An arginine on a helix of a tail fiber protein from Cyanophyceae is the landmark of this binding site. A serine and a valine share its helix, a tyrosine sits in the preceding loop, and a strand flanked by acidic residues runs nearby. The binder is a nanobody. The structures and all effects on binding are computed, so they are informed guesses rather than measurements.

The target sequence is: MTQETETNLETTALPVIQGVPIGTILPYGGDVYASSVRVSLANQGWLVCDGEQYDVTDYPDLSQVIGFFFGGNLRNQFNVPDLRGMFLRGVDGGAGKDPDAKSRVALVNGGNTGDNVGSYQQDEFKTHNHKIMLWPRSFRGADGDDKPYDNQGSVDGSTSDSGGNETRPKNIYVNYIIKAKNV

The starting nanobody is: QVQLVESGGGLVQAGDSLRLSCAASGRVSSIDAMAWFRQAPGKEREFVAAIRWVEGGKYYADSVRGRFTISKDNAKNTVNLRMNSLKSEDTAIYYCAALKESLTLRSLQPSKADYWGQGTQVTVSS

A model of the two together, with the target as the first chain:
Amino acid sequence: MTQETETNLETTALPVIQGVPIGTILPYGGDVYASSVRVSLANQGWLVCDGEQYDVTDYPDLSQVIGFFFGGNLRNQFNVPDLRGMFLRGVDGGAGKDPDAKSRVALVNGGNTGDNVGSYQQDEFKTHNHKIMLWPRSFRGADGDDKPYDNQGSVDGSTSDSGGNETRPKNIYVNYIIKAKNV
Amino acid sequence: QVQLVESGGGLVQAGDSLRLSCAASGRVSSIDAMAWFRQAPGKEREFVAAIRWVEGGKYYADSVRGRFTISKDNAKNTVNLRMNSLKSEDTAIYYCAALKESLTLRSLQPSKADYWGQGTQVTVSS
């Protein structure tokens, strides 16, 4: 049996690559619906951002970073973000780039609202309108002919519907993962 | 391959608490998630709560959220359901289920379960 002996080796210090901070959210191109993929991610310290609830005691570092920003029971169980079908946006933080930052709502009960991490905002068009002139139905005048109603004012109308179910840019799906533990 | 045995059911009064346990044996390493379902007389079996075996992620049906707590003990291969503030509407046979693969814990259907326990009766009287 060879005995292990410690030798004094002079070594050049190798750079130590620090892992990403707890709470970091990254796009992930793998299929997180495969349980082998989810387990492999968990073993590397990552959870899928699918809104599941976790015990603080199982993920204390993540809980300390994100708290109940994305919901939970406000005690000992917190949610990871549910980012399925979502675009991410930087918190406005008083920059004035999100004019509706104060009216943002919680995605799930107990989560953050307003100009805070975790708040949700529905898609929307910027304010616009289009005036059209509609003549009322013809009225038979005293002499029996059809004439437009007098044009002292317009009658507002609307067009038929156009567009789809939401306002969105072209996009490609990825999953999102969040760093939950150092491993 | 996996056997599930429930325990802890019984007769209680509204407002009481109960704790159900489900012991798993056999090839438990194949389990991705454990779940509780329930079936009231004359109704379809419905989802109650689920927990991922490794990650510990949980989901609760809206009807029990805040009142029921699912937990696991991997060393004992058990899943527990603590039921607080019981209502007469909670009366049902409660079934433990195991899933070898689960895409999402939200809105689990009974057809997704690979293994079932025999069930345990919970009766809540007013």
């Amino acid at each position: 049996m060879t005995q292990e002996t410690e030798t004094n080796l002079e070594t050049t210090a190798l750079p130590v690559i620090q892992g990403v901070p707890i709470g970091t959210i990254l796009p992930y191109g793998g299929d997180v619906y495969a349980s082998s993929v989810r387990v492999s991610l968990a073993n590397q310290g990552w959870l899928v951002c699918d809104g599941e609830q976790y015990d603080v005691t199982d993920y204390p570092d993540l809980s300390q970073v994100i708290g109940f920003f994305f919901g939970g029971n406000l005690r000992n169980q917190f949610n990871v973000p549910d980012l399925r079908g979502m675009f991410l946006r930087g918190v406005d933080g008083g920059a004035g780039k999100d004019p509706d930052a104060k009216s943002r709502v919680a995605l799930v009960n107990g989560g953050n609202t307003g100009d805070n991490v975790g708040s949700y905002q529905q898609d929307e068009f910027k304010t616009h309108n289009h005036k059209i002139m509609l003549w009322p139905r013809s009225f038979r005048g005293a002499d029996g002919d059809d004439k437009p109603y007098d044009n002292q004012g317009s009658v507002d109308g609307s067009t038929s519907d156009s567009g789809g179910n939401e306002t969105r840019p072209k996009n490609i799906y990825v999953n999102y993962i969040i760093k939950a533990k150092n491993v | 391959q996996v056997q599930l045995v429930e325990s802890g059911g019984g007769l209680v009064q509204a407002g009481d608490s109960l704790r159900l346990s489900c012991a798993a044996s056999g090839r438990v390493s194949s389990i991705d998630a454990m779940a509780w379902f329930r079936q009231a007389p004359g109704k379809e079996r419905e989802f109650v709560a689920a927990i991922r075996w490794v990650e510990g992620g949980k989901y609760y049906a809206d009807s029990v959220r805040g009142r029921f707590t699912i937990s696991k003990d991997n060393a004992k291969n058990t899943v527990n359901l603590r039921m607080n503030s019981l209502k007469s509407e909670d009366t049902a046979i409660y079934y433990c289920a195991a899933l070898k693969e689960s895409l999402t814990l939200r809105s689990l259907q009974p057809s997704k379960a690979d293994y079932w326990g025999q069930g345990t009766q919970v009766t809540v009287s007013s």

Numbering runs sequentially along each chain and follows no antibody scheme. The target's arginine, Arg38, forms a salt bridge with Glu55 in the nanobody's CDR2 loop. From the same loop, Val54 rests on target Val39, while Arg52 and Lys58 pair with target Glu52 and Asp55. CDR1 meets target Ser35, and CDR3 reaches target Tyr33 and Arg84. Each mutant is built from, and compared with, the current lead, initially this starting design.

The first mutant combines Arg52Pro, Gly56Leu and Gly57Lys in CDR2. Arg52 lies against target Arg38 and bridges to Glu52, while the glycines graze target Gln53 and Tyr54. Predicted binding is far weaker, and no reliable complex emerges. The lost salt bridge, a stiffer backbone or crowding could each be responsible.

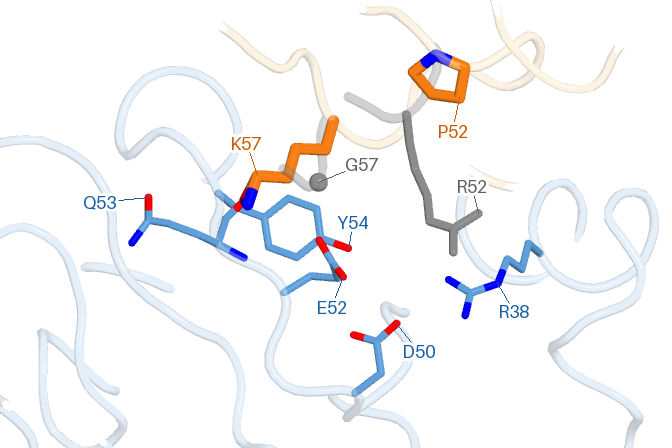
Gly57Lys and Arg52Pro near target Arg38, Glu52, Gln53 and Tyr54, with old side chains gray, new ones orange and target residues blue. The close-ups each come from a single predicted structure, whose polar contacts are dashed; the text follows the consensus of the predictions, so the two can differ.

Arg52Gly and Gly57Arg revisit two of those positions, joined by Leu103Ala, which shortens a CDR3 residue resting on target Tyr33. This mutant is much less likely to bind, by the model, and has no dependable placement. Moving the arginine along the loop apparently cannot make up for the combined disruption.

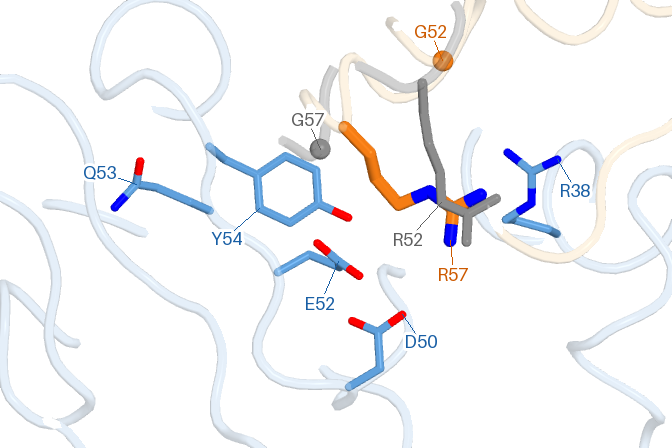
Gly57Arg and Arg52Gly beside target Arg38, Glu52, Gln53 and Tyr54.

Gln109Thr alters a CDR3 residue that makes no consistent contact with the target. It is predicted to improve binding and becomes the current lead. Thr109 also stays clear, but nanobody Glu101 gains hydrogen bonds to the side chain and backbone of target Ser35. The effect is presumably indirect, through the shape of the loop.

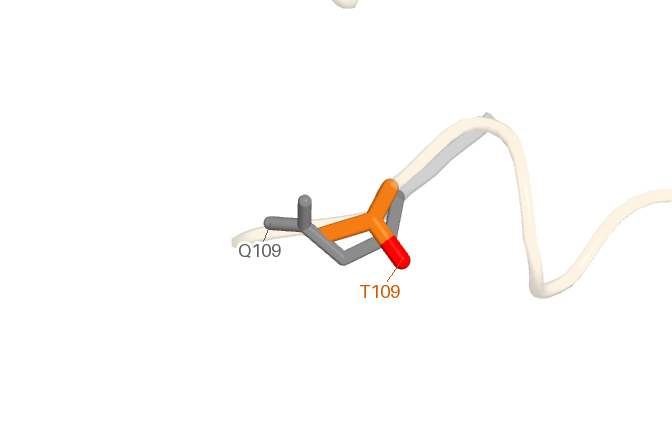
Gln109Thr, with no target residue close enough to be drawn.

Val28Thr and Asp32Tyr in CDR1 come together with Leu105Phe in CDR3. Val28 has no steady partner, Asp32 touches target Ser35, and Leu105 lies against target Glu52. Predicted binding is stronger, and all three are carried forward. Tyr32 spans Ser35 and Val39, Phe105 keeps the Glu52 contact, and Thr28 remains outside the interface. Nanobody Thr104 takes over from Leu103 on target Tyr33, and Glu101 loses its hydrogen bonds. Broader coverage of the helix may help, though no replacement can be credited alone.

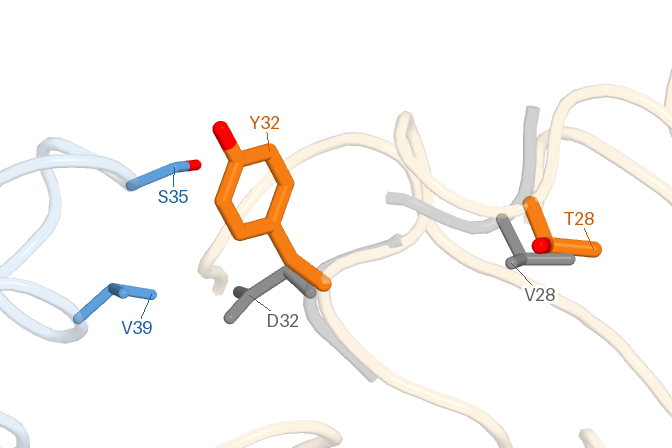
Asp32Tyr and Val28Thr, shown with target Ser35 and Val39.

Arg52Asn removes the charge that pairs with target Glu52, and Gly57Ile adds a branched side chain where glycine skims target residues 52 to 54. The pair is predicted to impair binding severely, leaving no credible complex. Every mutant so far that alters Arg52 also alters Gly57, so their effects cannot be separated.

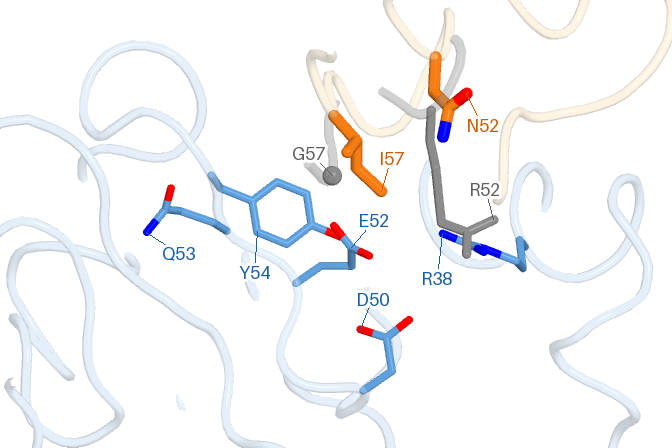
Gly57Ile and Arg52Asn near target Arg38, Glu52, Gln53 and Tyr54.

Ser102Val changes a CDR3 serine that brushes target Val32, Tyr33, Ser35 and Arg38. The mutant is predicted to bind much more weakly. Valine only grazes Tyr33 and Ser35, and nanobody Thr104 slips off Tyr33. These modest shifts hardly explain so large a loss, but a branched, nonpolar group may sit badly in this partly polar spot.

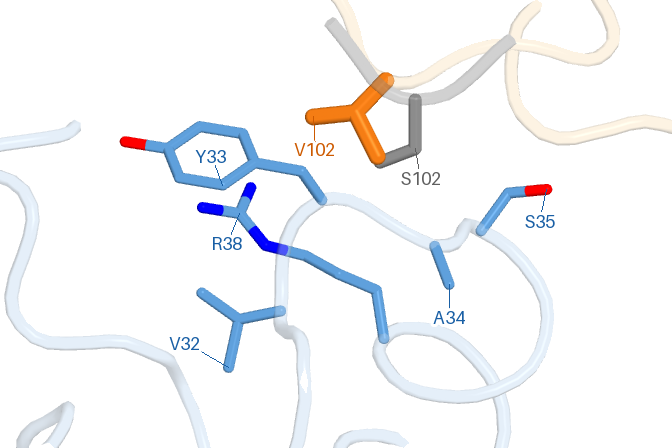
Ser102Val beside target Val32, Tyr33, Ser35 and Arg38.

Tyr32Lys, Lys58His and Ser102Thr involve all three loops. Tyr32 covers target Ser35 and Val39, Ser102 makes only glancing contacts, and Lys58 pairs its backbone with target Gln53 and its charge with Asp55. Predicted binding is weaker. Lys32 shifts to target Ser36, and Thr102 meets Tyr33 and Arg38. His58 adds hydrogen bonds to Gln53 and touches Tyr54 and Gln77, but loses the salt bridge. The new contacts seem not to repay what is given up.

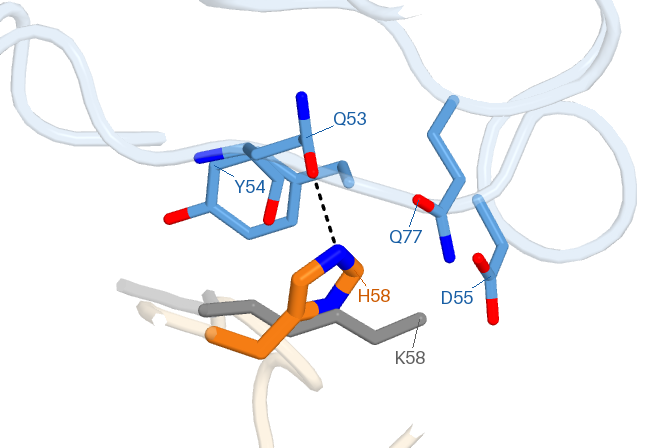
Lys58His among target Gln53, Tyr54, Asp55 and Gln77.

Tyr32Arg replaces the ring on the target helix, while Gly57Arg enlarges the glycine beside the strand. By the model, binding is far less likely, and no trustworthy arrangement is found. Crowding at position 57 is a plausible cause, although added positive charge near target Arg38 could contribute.

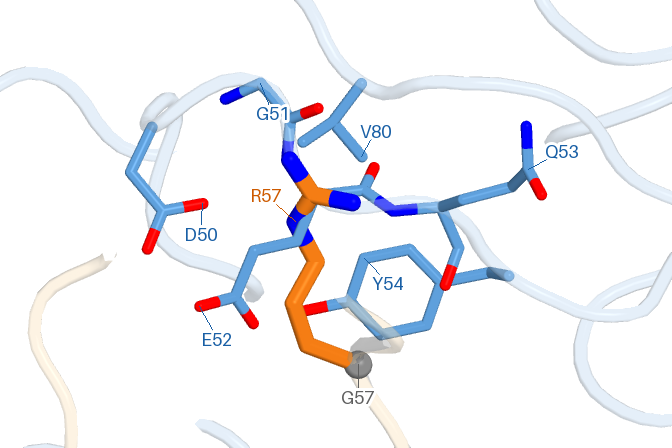
Gly57Arg, laid onto the earlier design's pose, near target Glu52, Gln53 and Tyr54.

Tyr32Asp restores the original residue opposite target Ser35 and Val39, and Gly56Phe puts a ring where glycine skirts target Gln53 and Tyr54. Predicted binding is much weaker, with no convincing complex. Since the starting design docks with Asp32, suspicion falls mainly on the bulk at position 56.

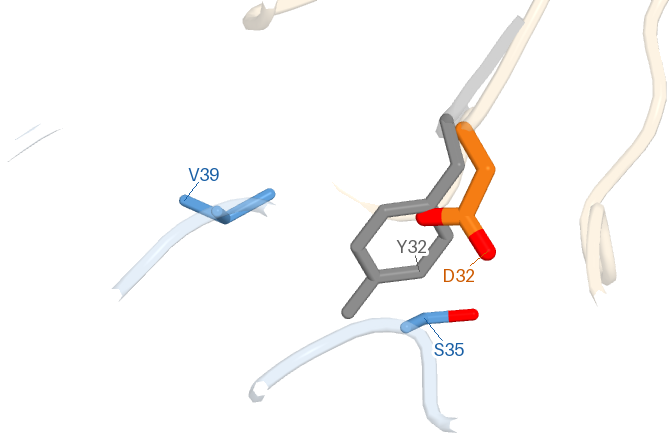
Tyr32Asp, laid onto the earlier design's pose, with target Ser35 and Val39.

Ser102Tyr and Thr104Asp alter the lightly engaged CDR3 serine and the threonine resting on target Tyr33. This mutant is predicted to bind more tightly and becomes the current lead. Tyr102 lies against Tyr33, Ser35 and Arg38, with a backbone hydrogen bond to Ser35, and Asp104 forms a salt bridge with target Arg84. Nanobody Tyr32 and Glu101 gain hydrogen bonds to Arg38 and Ser35 respectively, while Phe105 loosens from target Glu52. Fuller packing and a matched charge probably outweigh such losses, in unknown shares.

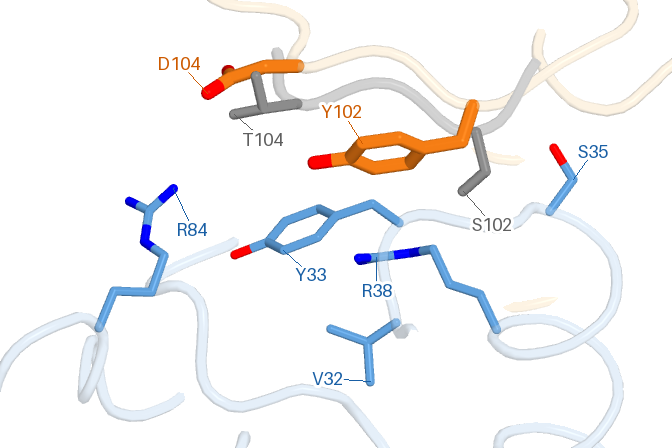
Ser102Tyr and Thr104Asp with target Tyr33, Ser35, Arg38 and Arg84.

Tyr102Phe removes the hydroxyl from that newly placed ring, and Phe105Ile changes a residue now just brushing target Glu52. Together they are predicted to impair binding greatly. Ile105 settles against Glu52, and Phe102 keeps the backbone hydrogen bond but loses its packing. Nanobody Tyr32 also loses its bond to Arg38. As with valine, position 102 may need some polarity, though the isoleucine could share the blame.

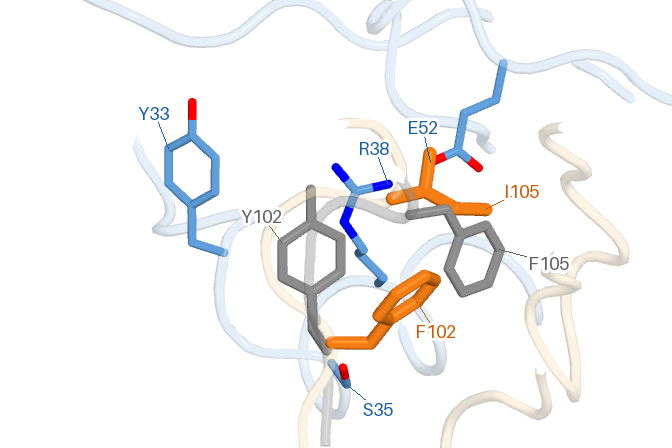
Tyr102Phe and Phe105Ile with target Tyr33, Ser35, Arg38 and Glu52.

Lys58Arg, Tyr102Glu and Asp104Ser change the partners of target Asp55, the Tyr33 and Arg38 patch, and Arg84, respectively. Predicted binding is about the same, and the current lead stands. Arg58 preserves both the backbone bond and the salt bridge, while Glu102 and Ser104 lean on Tyr33, the former also touching Arg38. The salt bridges to Arg84 and from nanobody Glu55 to Arg38 disappear, suggesting that other contacts can compensate.

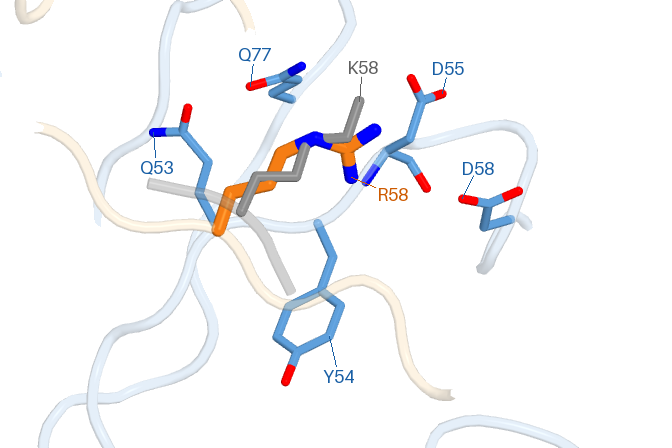
Lys58Arg beside target Gln53, Tyr54, Asp55 and Gln77.

Gly57Asp alone changes the glycine that skims target Glu52, Gln53 and Tyr54. The mutant is predicted to bind far more weakly and finds no reliable position. Repulsion from Glu52 is possible, but positive and nonpolar residues here also accompany the loss of a credible complex. More likely, the loop needs glycine's small size or backbone freedom.

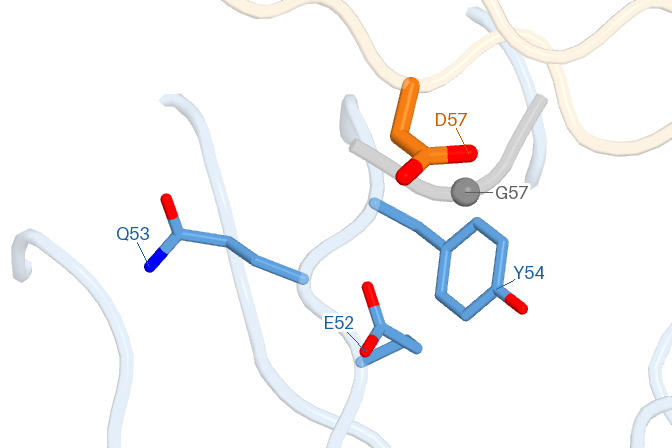
Gly57Asp next to target Glu52, Gln53 and Tyr54.

Tyr32Asp and Tyr102Ser return both tyrosines on the target helix to their starting identities. Predicted binding is essentially unchanged, and the current lead is kept. Asp32 has no steady contact, but Ser102 and Asp104 lie on target Tyr33, and Phe105 returns to Glu52. The rings thus appear dispensable in this background, which hints that Asp104 matters and strengthens the earlier suspicion of Gly56Phe.

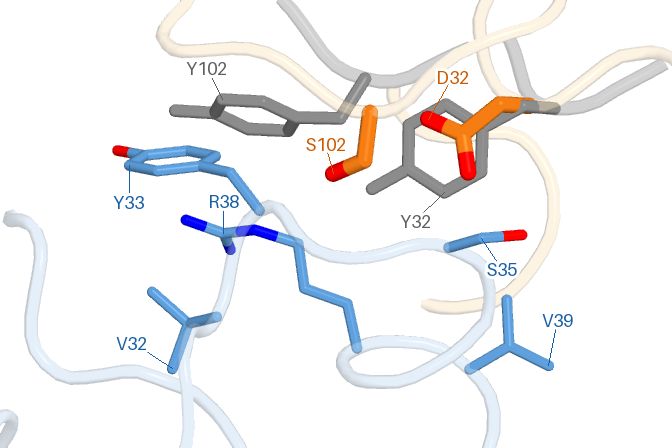
Tyr102Ser and Tyr32Asp with target Tyr33, Ser35, Arg38 and Val39.

Glu55Trp and Lys58Asn replace the CDR2 residues that form salt bridges with target Arg38 and Asp55. Binding is much less likely, by the model. Trp55 spreads over target Arg38, Val39, Ala42, Leu47 and Tyr54, and Asn58 hydrogen bonds to Gln53 and Gln77. Yet both salt bridges vanish, as do the hydrogen bonds from nanobody Tyr32 and Glu101. A larger contact surface seemingly cannot replace this polar network.

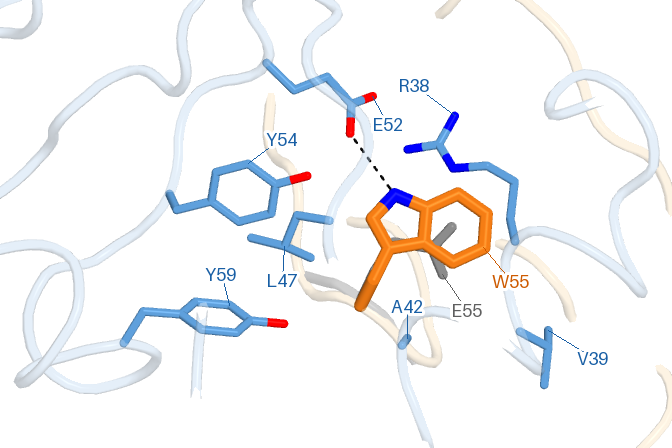
Glu55Trp among target Arg38, Val39, Ala42, Leu47 and Tyr54.

Lys58Thr changes the partner of target Gln53 and Asp55, and Lys100His changes a CDR3 residue at the fringe of target Ser35. Predicted binding holds roughly level, so neither is adopted. Thr58 loses the salt bridge but keeps the backbone pairing and adds a hydrogen bond to the Gln53 backbone, while His100 remains peripheral. The charge at position 58 therefore looks negotiable.

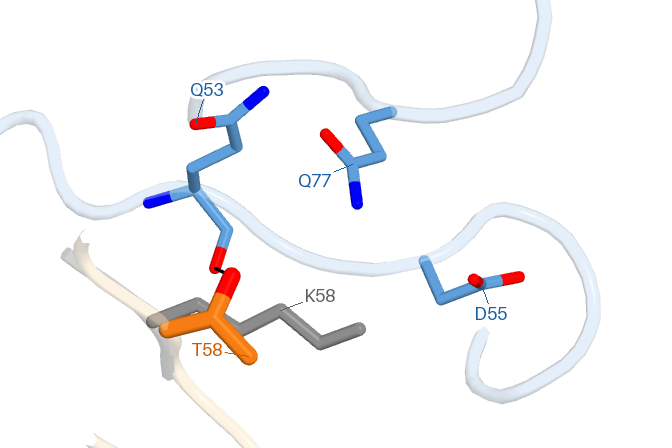
Lys58Thr near target Gln53, Asp55 and Gln77.

The best design overall carries Val28Thr, Asp32Tyr, Ser102Tyr, Thr104Asp, Leu105Phe and Gln109Thr. It has a confidently modelled interface and is predicted to bind far more tightly than the starting nanobody.

Its sequence is: QVQLVESGGGLVQAGDSLRLSCAASGRTSSIYAMAWFRQAPGKEREFVAAIRWVEGGKYYADSVRGRFTISKDNAKNTVNLRMNSLKSEDTAIYYCAALKEYLDFRSLTPSKADYWGQGTQVTVSS

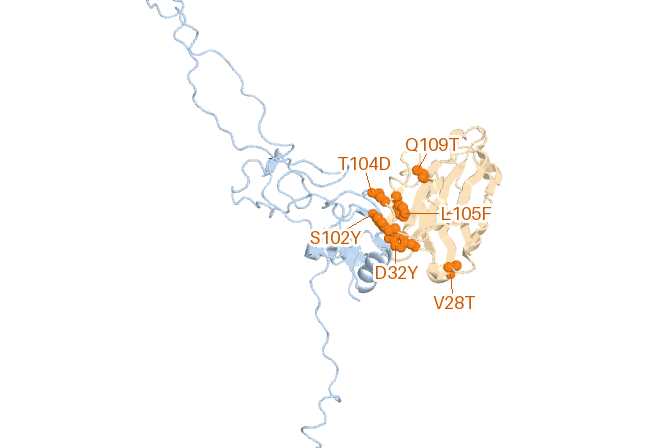
The final complex, with the target pale blue, the nanobody pale orange and side chains that differ from the start as orange spheres.

For this target, the predictions favor a CDR2 that keeps Gly57, and probably Gly56, beside the strand, with the backbone of residue 58 paired to target Gln53. Lysine, arginine or threonine can serve at 58. The best design also retains Arg52 opposite target Glu52, Val54 on Val39 and Glu55 opposite Arg38, although none is tested alone. Around target Tyr33 and the helix, the model favors a polar group at nanobody position 102 and accommodates tyrosine there and at 32 without requiring it. Asp104 opposite target Arg84 and the indirectly acting Thr109 complete the preferred arrangement. The changes to avoid are side chains on the CDR2 glycines, purely nonpolar residues at 102, and trading both the Glu55 and Lys58 salt bridges for neutral contacts.